The target is a STAS domain-containing protein from Alteromonadaceae: MSLFEINDKGNVIVHGQLDRDTLSKNFWETLSNGERSVLQQNKRCCVDLSDVERADSAGLAWLINAVRDAEQNGVSIVLNKMPEKLKKLAKISNADSFLPVE

The starting design is an 86-residue minibinder: NWEVERAVEENVREIERVLRRNPGLSEEERAEVVRLFAQMLIRQVKREGLGDKEGLRRLAREVKREYERRFGVRLRGFVEVVEESL

Computed backbone of the complex, before any changes:
Amino acid sequence: MSLFEINDKGNVIVHGQLDRDTLSKNFWETLSNGERSVLQQNKRCCVDLSDVERADSAGLAWLINAVRDAEQNGVSIVLNKMPEKLKKLAKISNADSFLPVE
Amino acid sequence: NWEVERAVEENVREIERVLRRNPGLSEEERAEVVRLFAQMLIRQVKREGLGDKEGLRRLAREVKREYERRFGVRLRGFVEVVEESL
Repeated sequence: MSLFEINDKGNVIVHGQLDRDTLSKNFWETLSNGERSVLQQNKRCCVDLSDVERADSAGLAWLINAVRDAEQNGVSIVLNKMPEKLKKLAKISNADSFLPVE
Repeated sequence: NWEVERAVEENVREIERVLRRNPGLSEEERAEVVRLFAQMLIRQVKREGLGDKEGLRRLAREVKREYERRFGVRLRGFVEVVEESL
């Protein structure tokens, strides 16, 4: 079961848990060359987090890195339905300004 | 090397600033913030090519040592997260 998938509109749906027990590779590293090309052509990508039930600091770090990697490759990420626990942690850590939520 | 020293200083200052600005955190919330900074250090070292696994371990210990020396407060859990990632 993959952590996330890219739908027919070029948006990402996260199916797995965003915690230290599940995560191993960064978002951008996981993508195929074809998937990277689709995102780069779209220039924007919505990452849907509505199915995420467990998340911790490793998950937040993964998301921050995903946004940074995408920006370096010409892709603007928007995070949708971010779990409240992660929103709070992001706010506390001053990371919310780097996470384009909603 | 000055990049390593800079990384140590940046992490020490940012951890302290965040915890100082949020004095009302529960112990668990505080621990989660500390774990976040450890996770960010792991990714920083990889992204910036600051060292191998042993270099990451040493850098994490230096951040903890400097934080505790400078502010007189234990940085519990920080090094442990890094060591678990190795």

The binder's second helix lies along the target helix carrying S57, A58, L60, A61, I64 and N65, with charged target residues near both ends. Alongside, target L89, I92 and S93 form a mostly nonpolar patch.

All structures, and every verdict on binding, are computed rather than measured. Each variant is ranked against the working design, meaning the best one so far.

## Design 1: M40I

Binder M40, in helix 2, rests against target A61 and I64. Compared with the working design, M40I is predicted to bind worse. No reliable pose emerges, but a shorter, branched side chain may not reach as far as methionine.

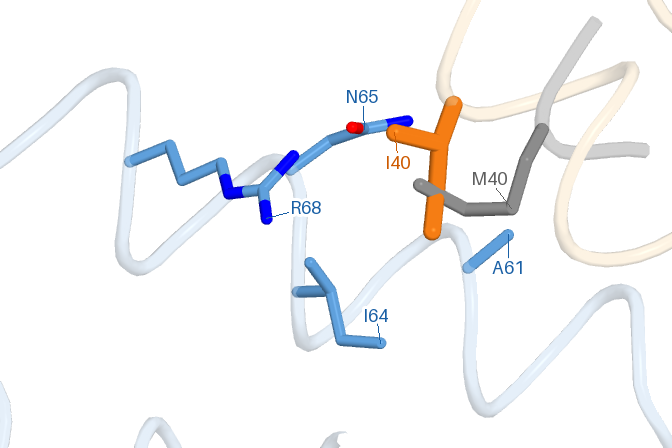
M40I, with the old side chain gray, the new one orange, and target A61, I64, N65 and R68 blue. Only one of the repeated predictions is pictured each time, with dashes for its possible hydrogen bonds; only those that persist from model to model count as bonds in the text.

## Design 2: N22I

Binder N22 sits in a loop and touches target I92. With N22I in place, predicted binding falls sharply. The pose is uncertain. Isoleucine may fit the loop poorly, since asparagine allows backbone shapes that branched residues resist.

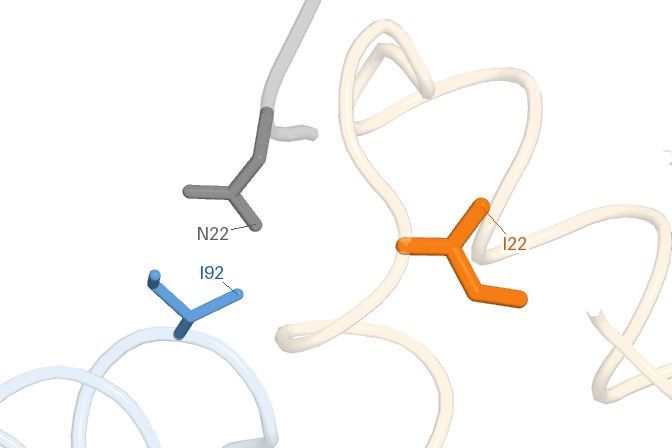
N22I, overlaid on the earlier design's pose beside target I92.

## Design 3: K46A

Binder K46, in helix 2, forms a salt bridge with target E29. According to the prediction, K46A binds worse than the working design. Its contacts cannot be assigned, but alanine has no charge to pair, which probably accounts for the loss.

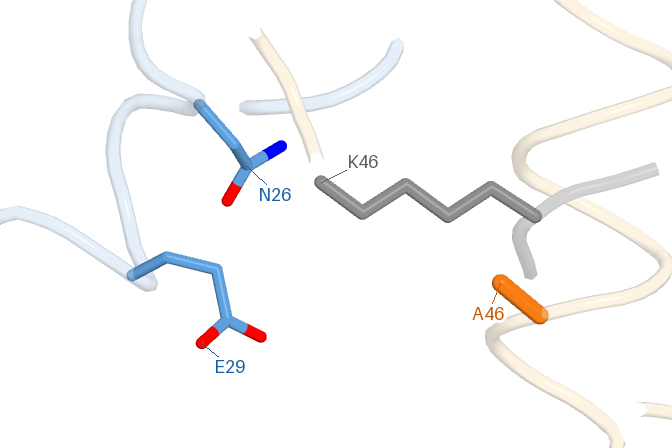
K46A near target N26 and E29.

## Design 4: N22R and E32Q

Binder N22 touches target I92. Binder E32, in helix 2, hydrogen-bonds to the side chain and backbone of target S57 and contacts L89, close to the like-charged D56. For the double replacement, modelled binding deteriorates. There is no dependable pose, and the two effects cannot be separated.

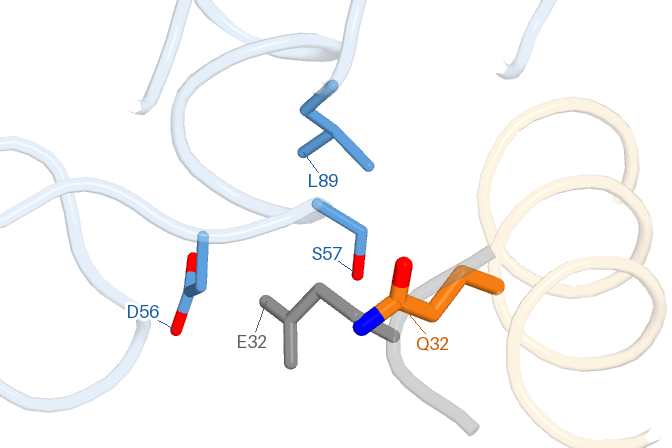
E32Q beside target D56, S57 and L89.

## Design 5: E32I

This replacement puts a nonpolar residue where binder E32 meets target S57 and L89. Its computed binding is far worse than the working design's. The placement is unclear, but isoleucine's side chain cannot hydrogen-bond to S57, a likely cost.

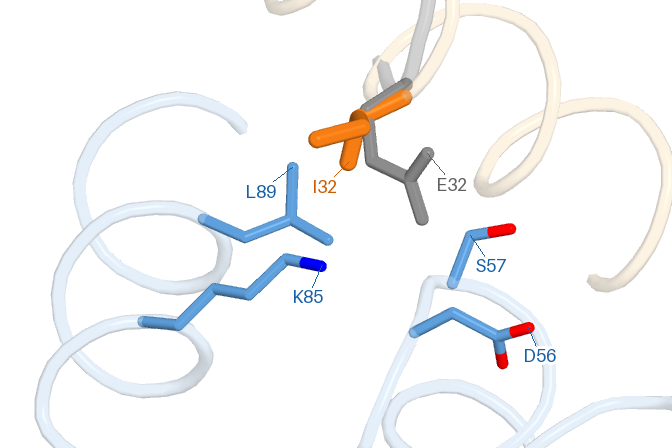
E32I, overlaid on the earlier design's pose with target D56, S57, K85 and L89.

## Design 6: E32K

Here binder E32, near the negative target D56, takes on a positive charge. With E32K in place, predicted binding falls. No trustworthy pose results. Lysine cannot accept hydrogen bonds as glutamate does, which may outweigh any attraction to D56.

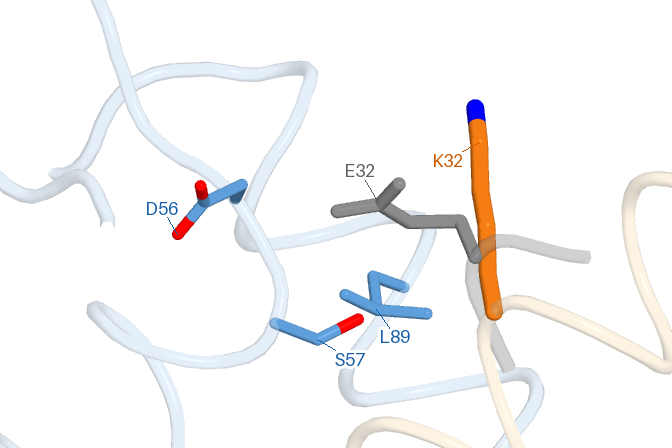
E32K beside target D56, S57 and L89.

## Design 7: Q39L

Binder Q39, in helix 2, lies over target A58 and A61. According to the prediction, Q39L binds far better, and it becomes the working design.

Leucine covers the same two alanines, whose methyl groups probably suit a hydrocarbon better than a polar amide. Elsewhere, binder R35 and the backbone of binder E32 gain hydrogen bonds to target S57, and binder F37 reaches target S93.

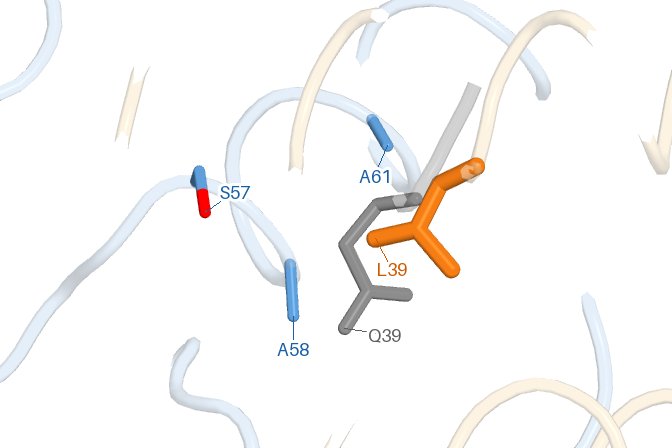
Q39L with target S57, A58 and A61.

## Design 8: V33Y and F37T

In helix 2, binder V33 only grazes target L89, I92 and S93, while binder F37 contacts S93. For this pair, predicted binding deteriorates.

The tyrosine settles against target I92 and S93, but the threonine makes no lasting contact, and binder V18 loses S93. Crowding by the new ring or removal of the old one could be responsible.

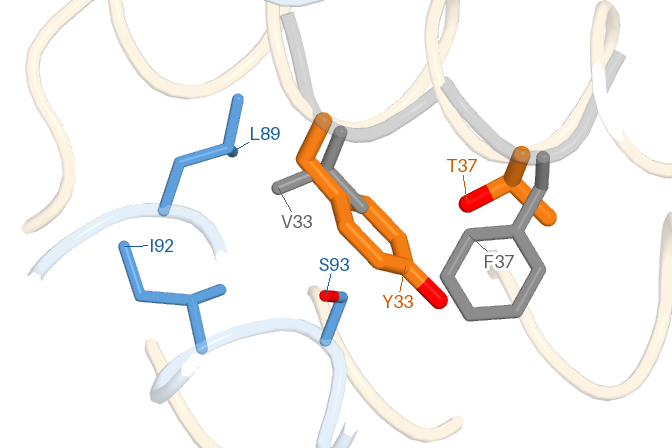
V33Y and F37T near target L89, I92 and S93.

## Design 9: E32K

E32K returns, now alongside Q39L. In the working design, binder E32 hydrogen-bonds to target S57 and also forms a salt bridge with target R20. The variant's computed binding is far worse. Its pose is unresolved, but lysine would plausibly repel R20 as well as disrupt the bonds to S57.

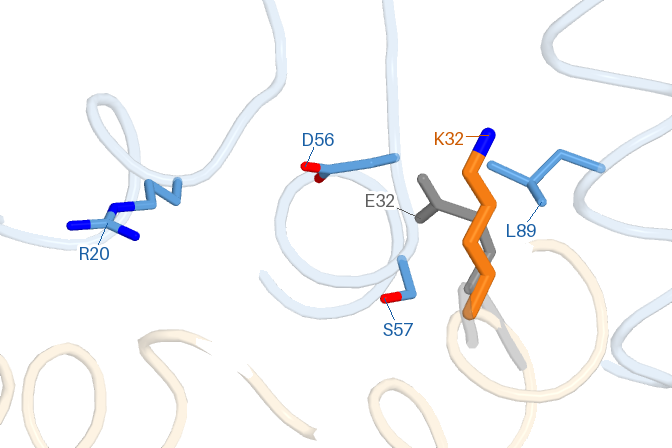
E32K with target R20, D56, S57 and L89.

## Design 10: R43Q and R47T

Late in helix 2, binder R43 forms salt bridges with target E29 and D69 and touches N65. Binder R47 lies near the like-charged target R68. With both replacements in place, predicted binding falls steeply.

The glutamine keeps target N65 and hydrogen-bonds to N26, while the threonine only brushes Q72. Binder E32 and F37 also lose contacts, suggesting a wider shift. Neither replacement can be blamed alone.

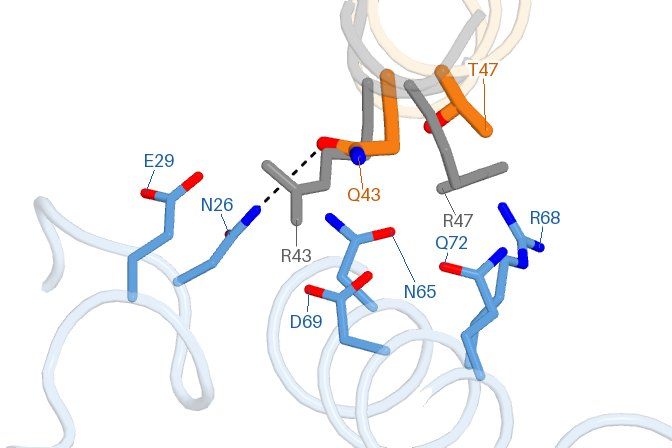
R43Q and R47T among target N26, E29, N65, R68, D69 and Q72.

## Design 11: E32N and L36W

Binder E32 bonds to target S57 and R20, and binder L36, one turn along, nestles against target L60 and A61. According to the prediction, this variant binds far worse. Without a credible pose the cause stays open: asparagine may be too short, tryptophan too bulky, or both.

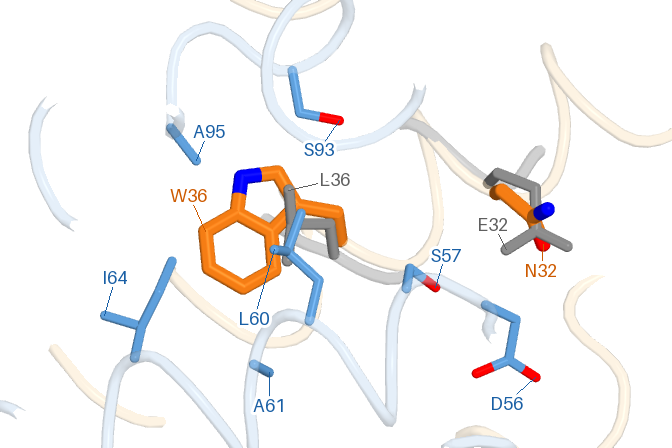
E32N and L36W with target D56, S57, L60, A61 and I64.

## Design 12: V18L

Binder V18, in helix 1, contacts target I92 and S93. For V18L, binding is expected to weaken. Leucine touches target S93 and N94 instead, so its shape seems to trade a nonpolar partner for a polar one.

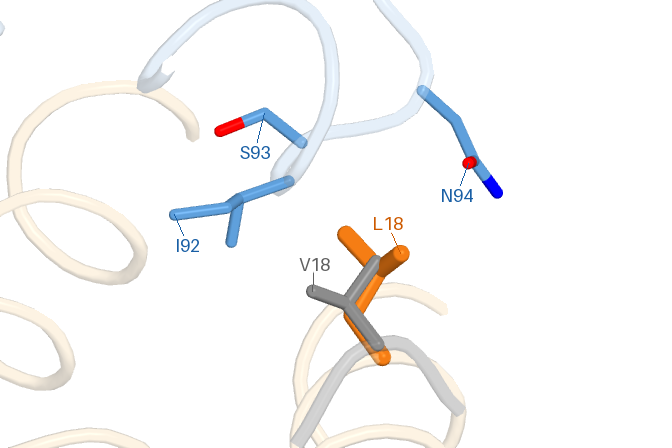
V18L beside target I92, S93 and N94.

## Design 13: V18I

The same binder valine, against target I92 and S93, now becomes isoleucine. Its computed binding is about equivalent, and the working design keeps valine. Isoleucine retains both contacts, perhaps because it branches next to the backbone as valine does, whereas leucine branches further out.

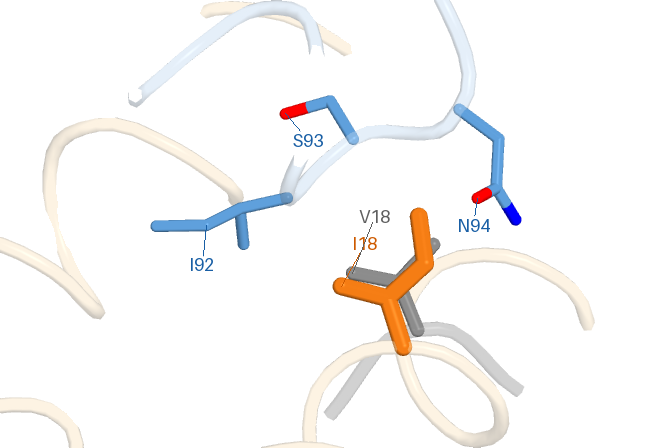
V18I beside target I92, S93 and N94.

## Design 14: V81E

Binder V81, in helix 4, leans on target R20 and A58. With V81E in place, predicted binding drops greatly.

Glutamate scarcely reaches either residue, and binder R35 and the E32 backbone lose hydrogen bonds to target S57. Despite the nearby arginine, this position appears to favor nonpolar packing over a negative charge.

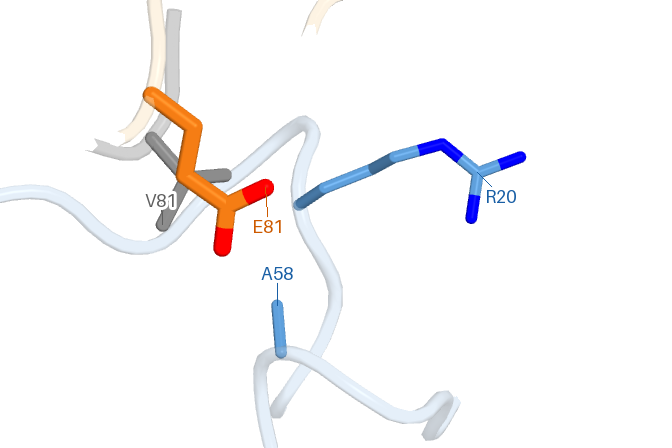
V81E near target R20 and A58.

## Design 15: E32M

Binder E32, which contacts target R20, D56, S57 and L89, becomes an uncharged residue of similar length. According to the prediction, E32M binds far worse. Methionine keeps only target L89, which suggests that length and packing cannot substitute for the carboxylate's polar bonds.

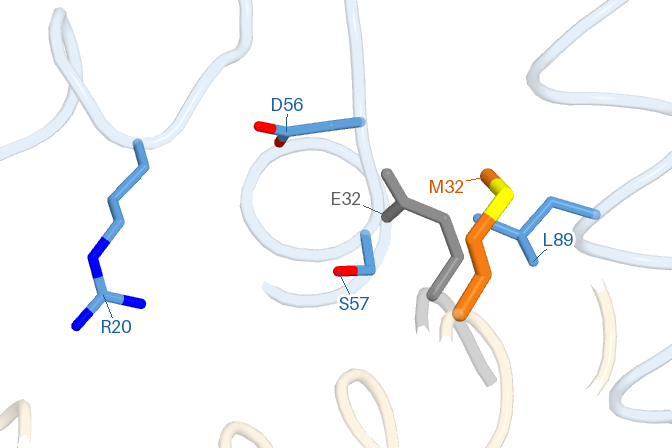
E32M with target R20, D56, S57 and L89.

## Design 16: E32T

A small polar residue takes the place of binder E32, the partner of target S57 and R20. For E32T, modelled binding deteriorates severely. The pose is in doubt, but threonine is probably too short for those bonds and is less suited to a helix.

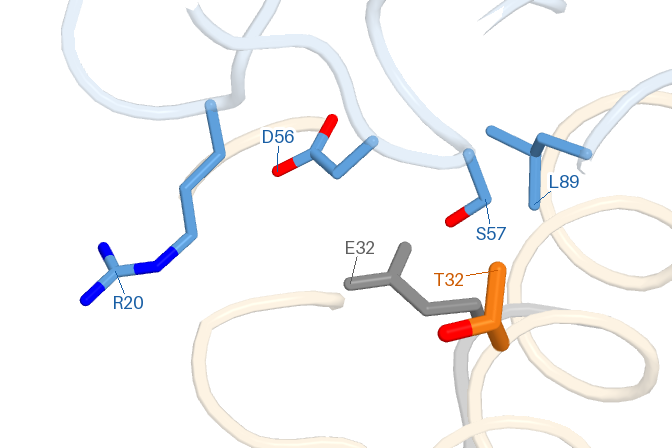
E32T with target R20, D56, S57 and L89.

## Design 17: F37W and E84R

Binder F37 touches target S93, and binder E84, in helix 4, touches target S24. The pair is predicted to bind better than the working design, and both replacements are carried forward.

Tryptophan hydrogen-bonds to the backbone of target S93 and contacts F98, which binder M40 now reaches too. Arginine keeps target S24 and hydrogen-bonds to the backbones of R20 and L23. Some contacts lapse, including the salt bridge from binder E29 to target K88. Both new side chains supply hydrogen-bond donors the old ones lack, a plausible benefit, but their separate contributions are unknown.

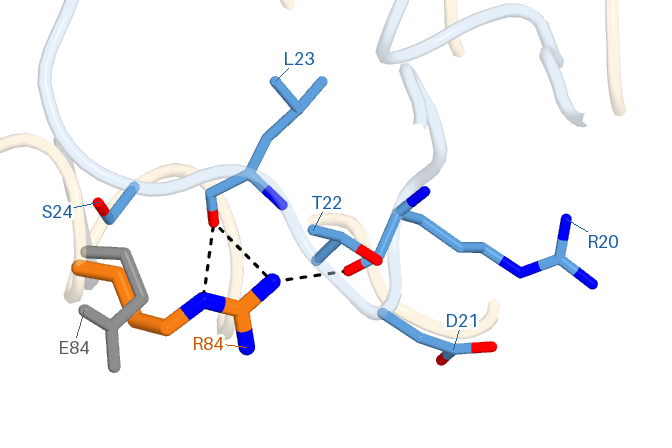
E84R along target R20, D21, T22, L23 and S24.

## Design 18: R43N

Binder R43 now touches target N26 and N65 and forms salt bridges with target E29 and D69. With R43N in place, predicted binding rises, and this becomes the working design.

Asparagine keeps only target N65, to which binder R47 gains a hydrogen bond. A smaller neighbor may give R47 room, though the contacts do not fully explain why giving up the salt bridges helps.

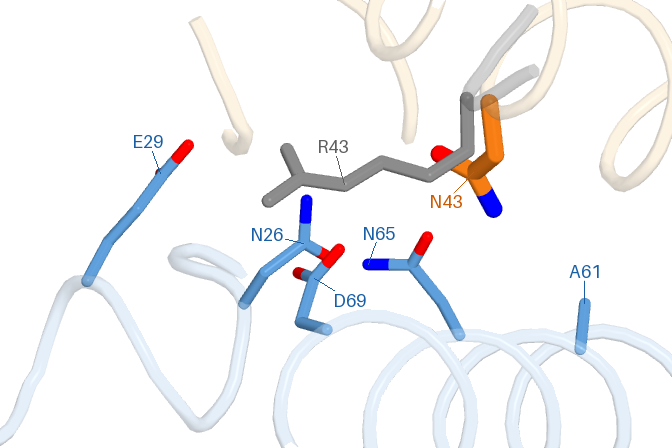
R43N among target N26, E29, A61, N65 and D69.

## What the target wants

The best design carries Q39L, F37W, E84R and R43N, and is predicted to bind far better than the start: NWEVERAVEENVREIERVLRRNPGLSEEERAEVVRLWALMLINQVKREGLGDKEGLRRLAREVKREYERRFGVRLRGFVEVVERSL

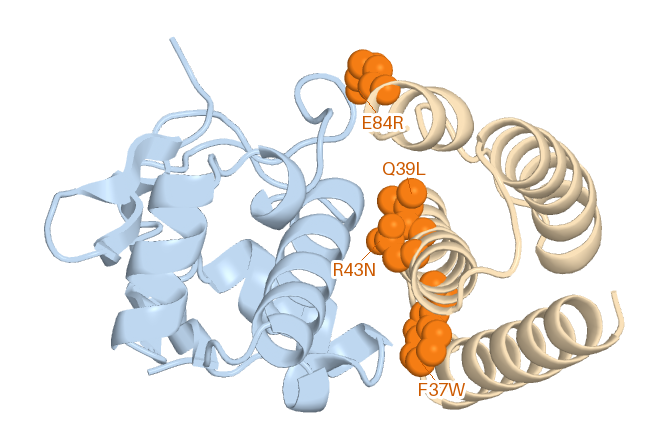
The final complex, with the target pale blue, the binder pale orange, and side chains that differ from the start as orange spheres.

The predictions favor a nonpolar center on binder helix 2, with L36, L39 and M40 covering target A58, L60, A61 and I64. Leucine at 39 gives the clearest gain. Beside this center they favor glutamate at 32, hydrogen-bonded to target S57. Every design that replaces it ranks lower, even though target D56 shares its charge.

Around the edges, the predictions favor binder W37 and R84 together, each bonding to target backbone. They also favor asparagine at binder position 43 with R47 retained, lysine at 46 opposite target E29, valine or isoleucine at 18, and the original N22 and V81. They argue against isoleucine at 22 or 40, leucine at 18, alanine at 46, and adding a charge at 32 or 81 simply to complement a nearby target residue.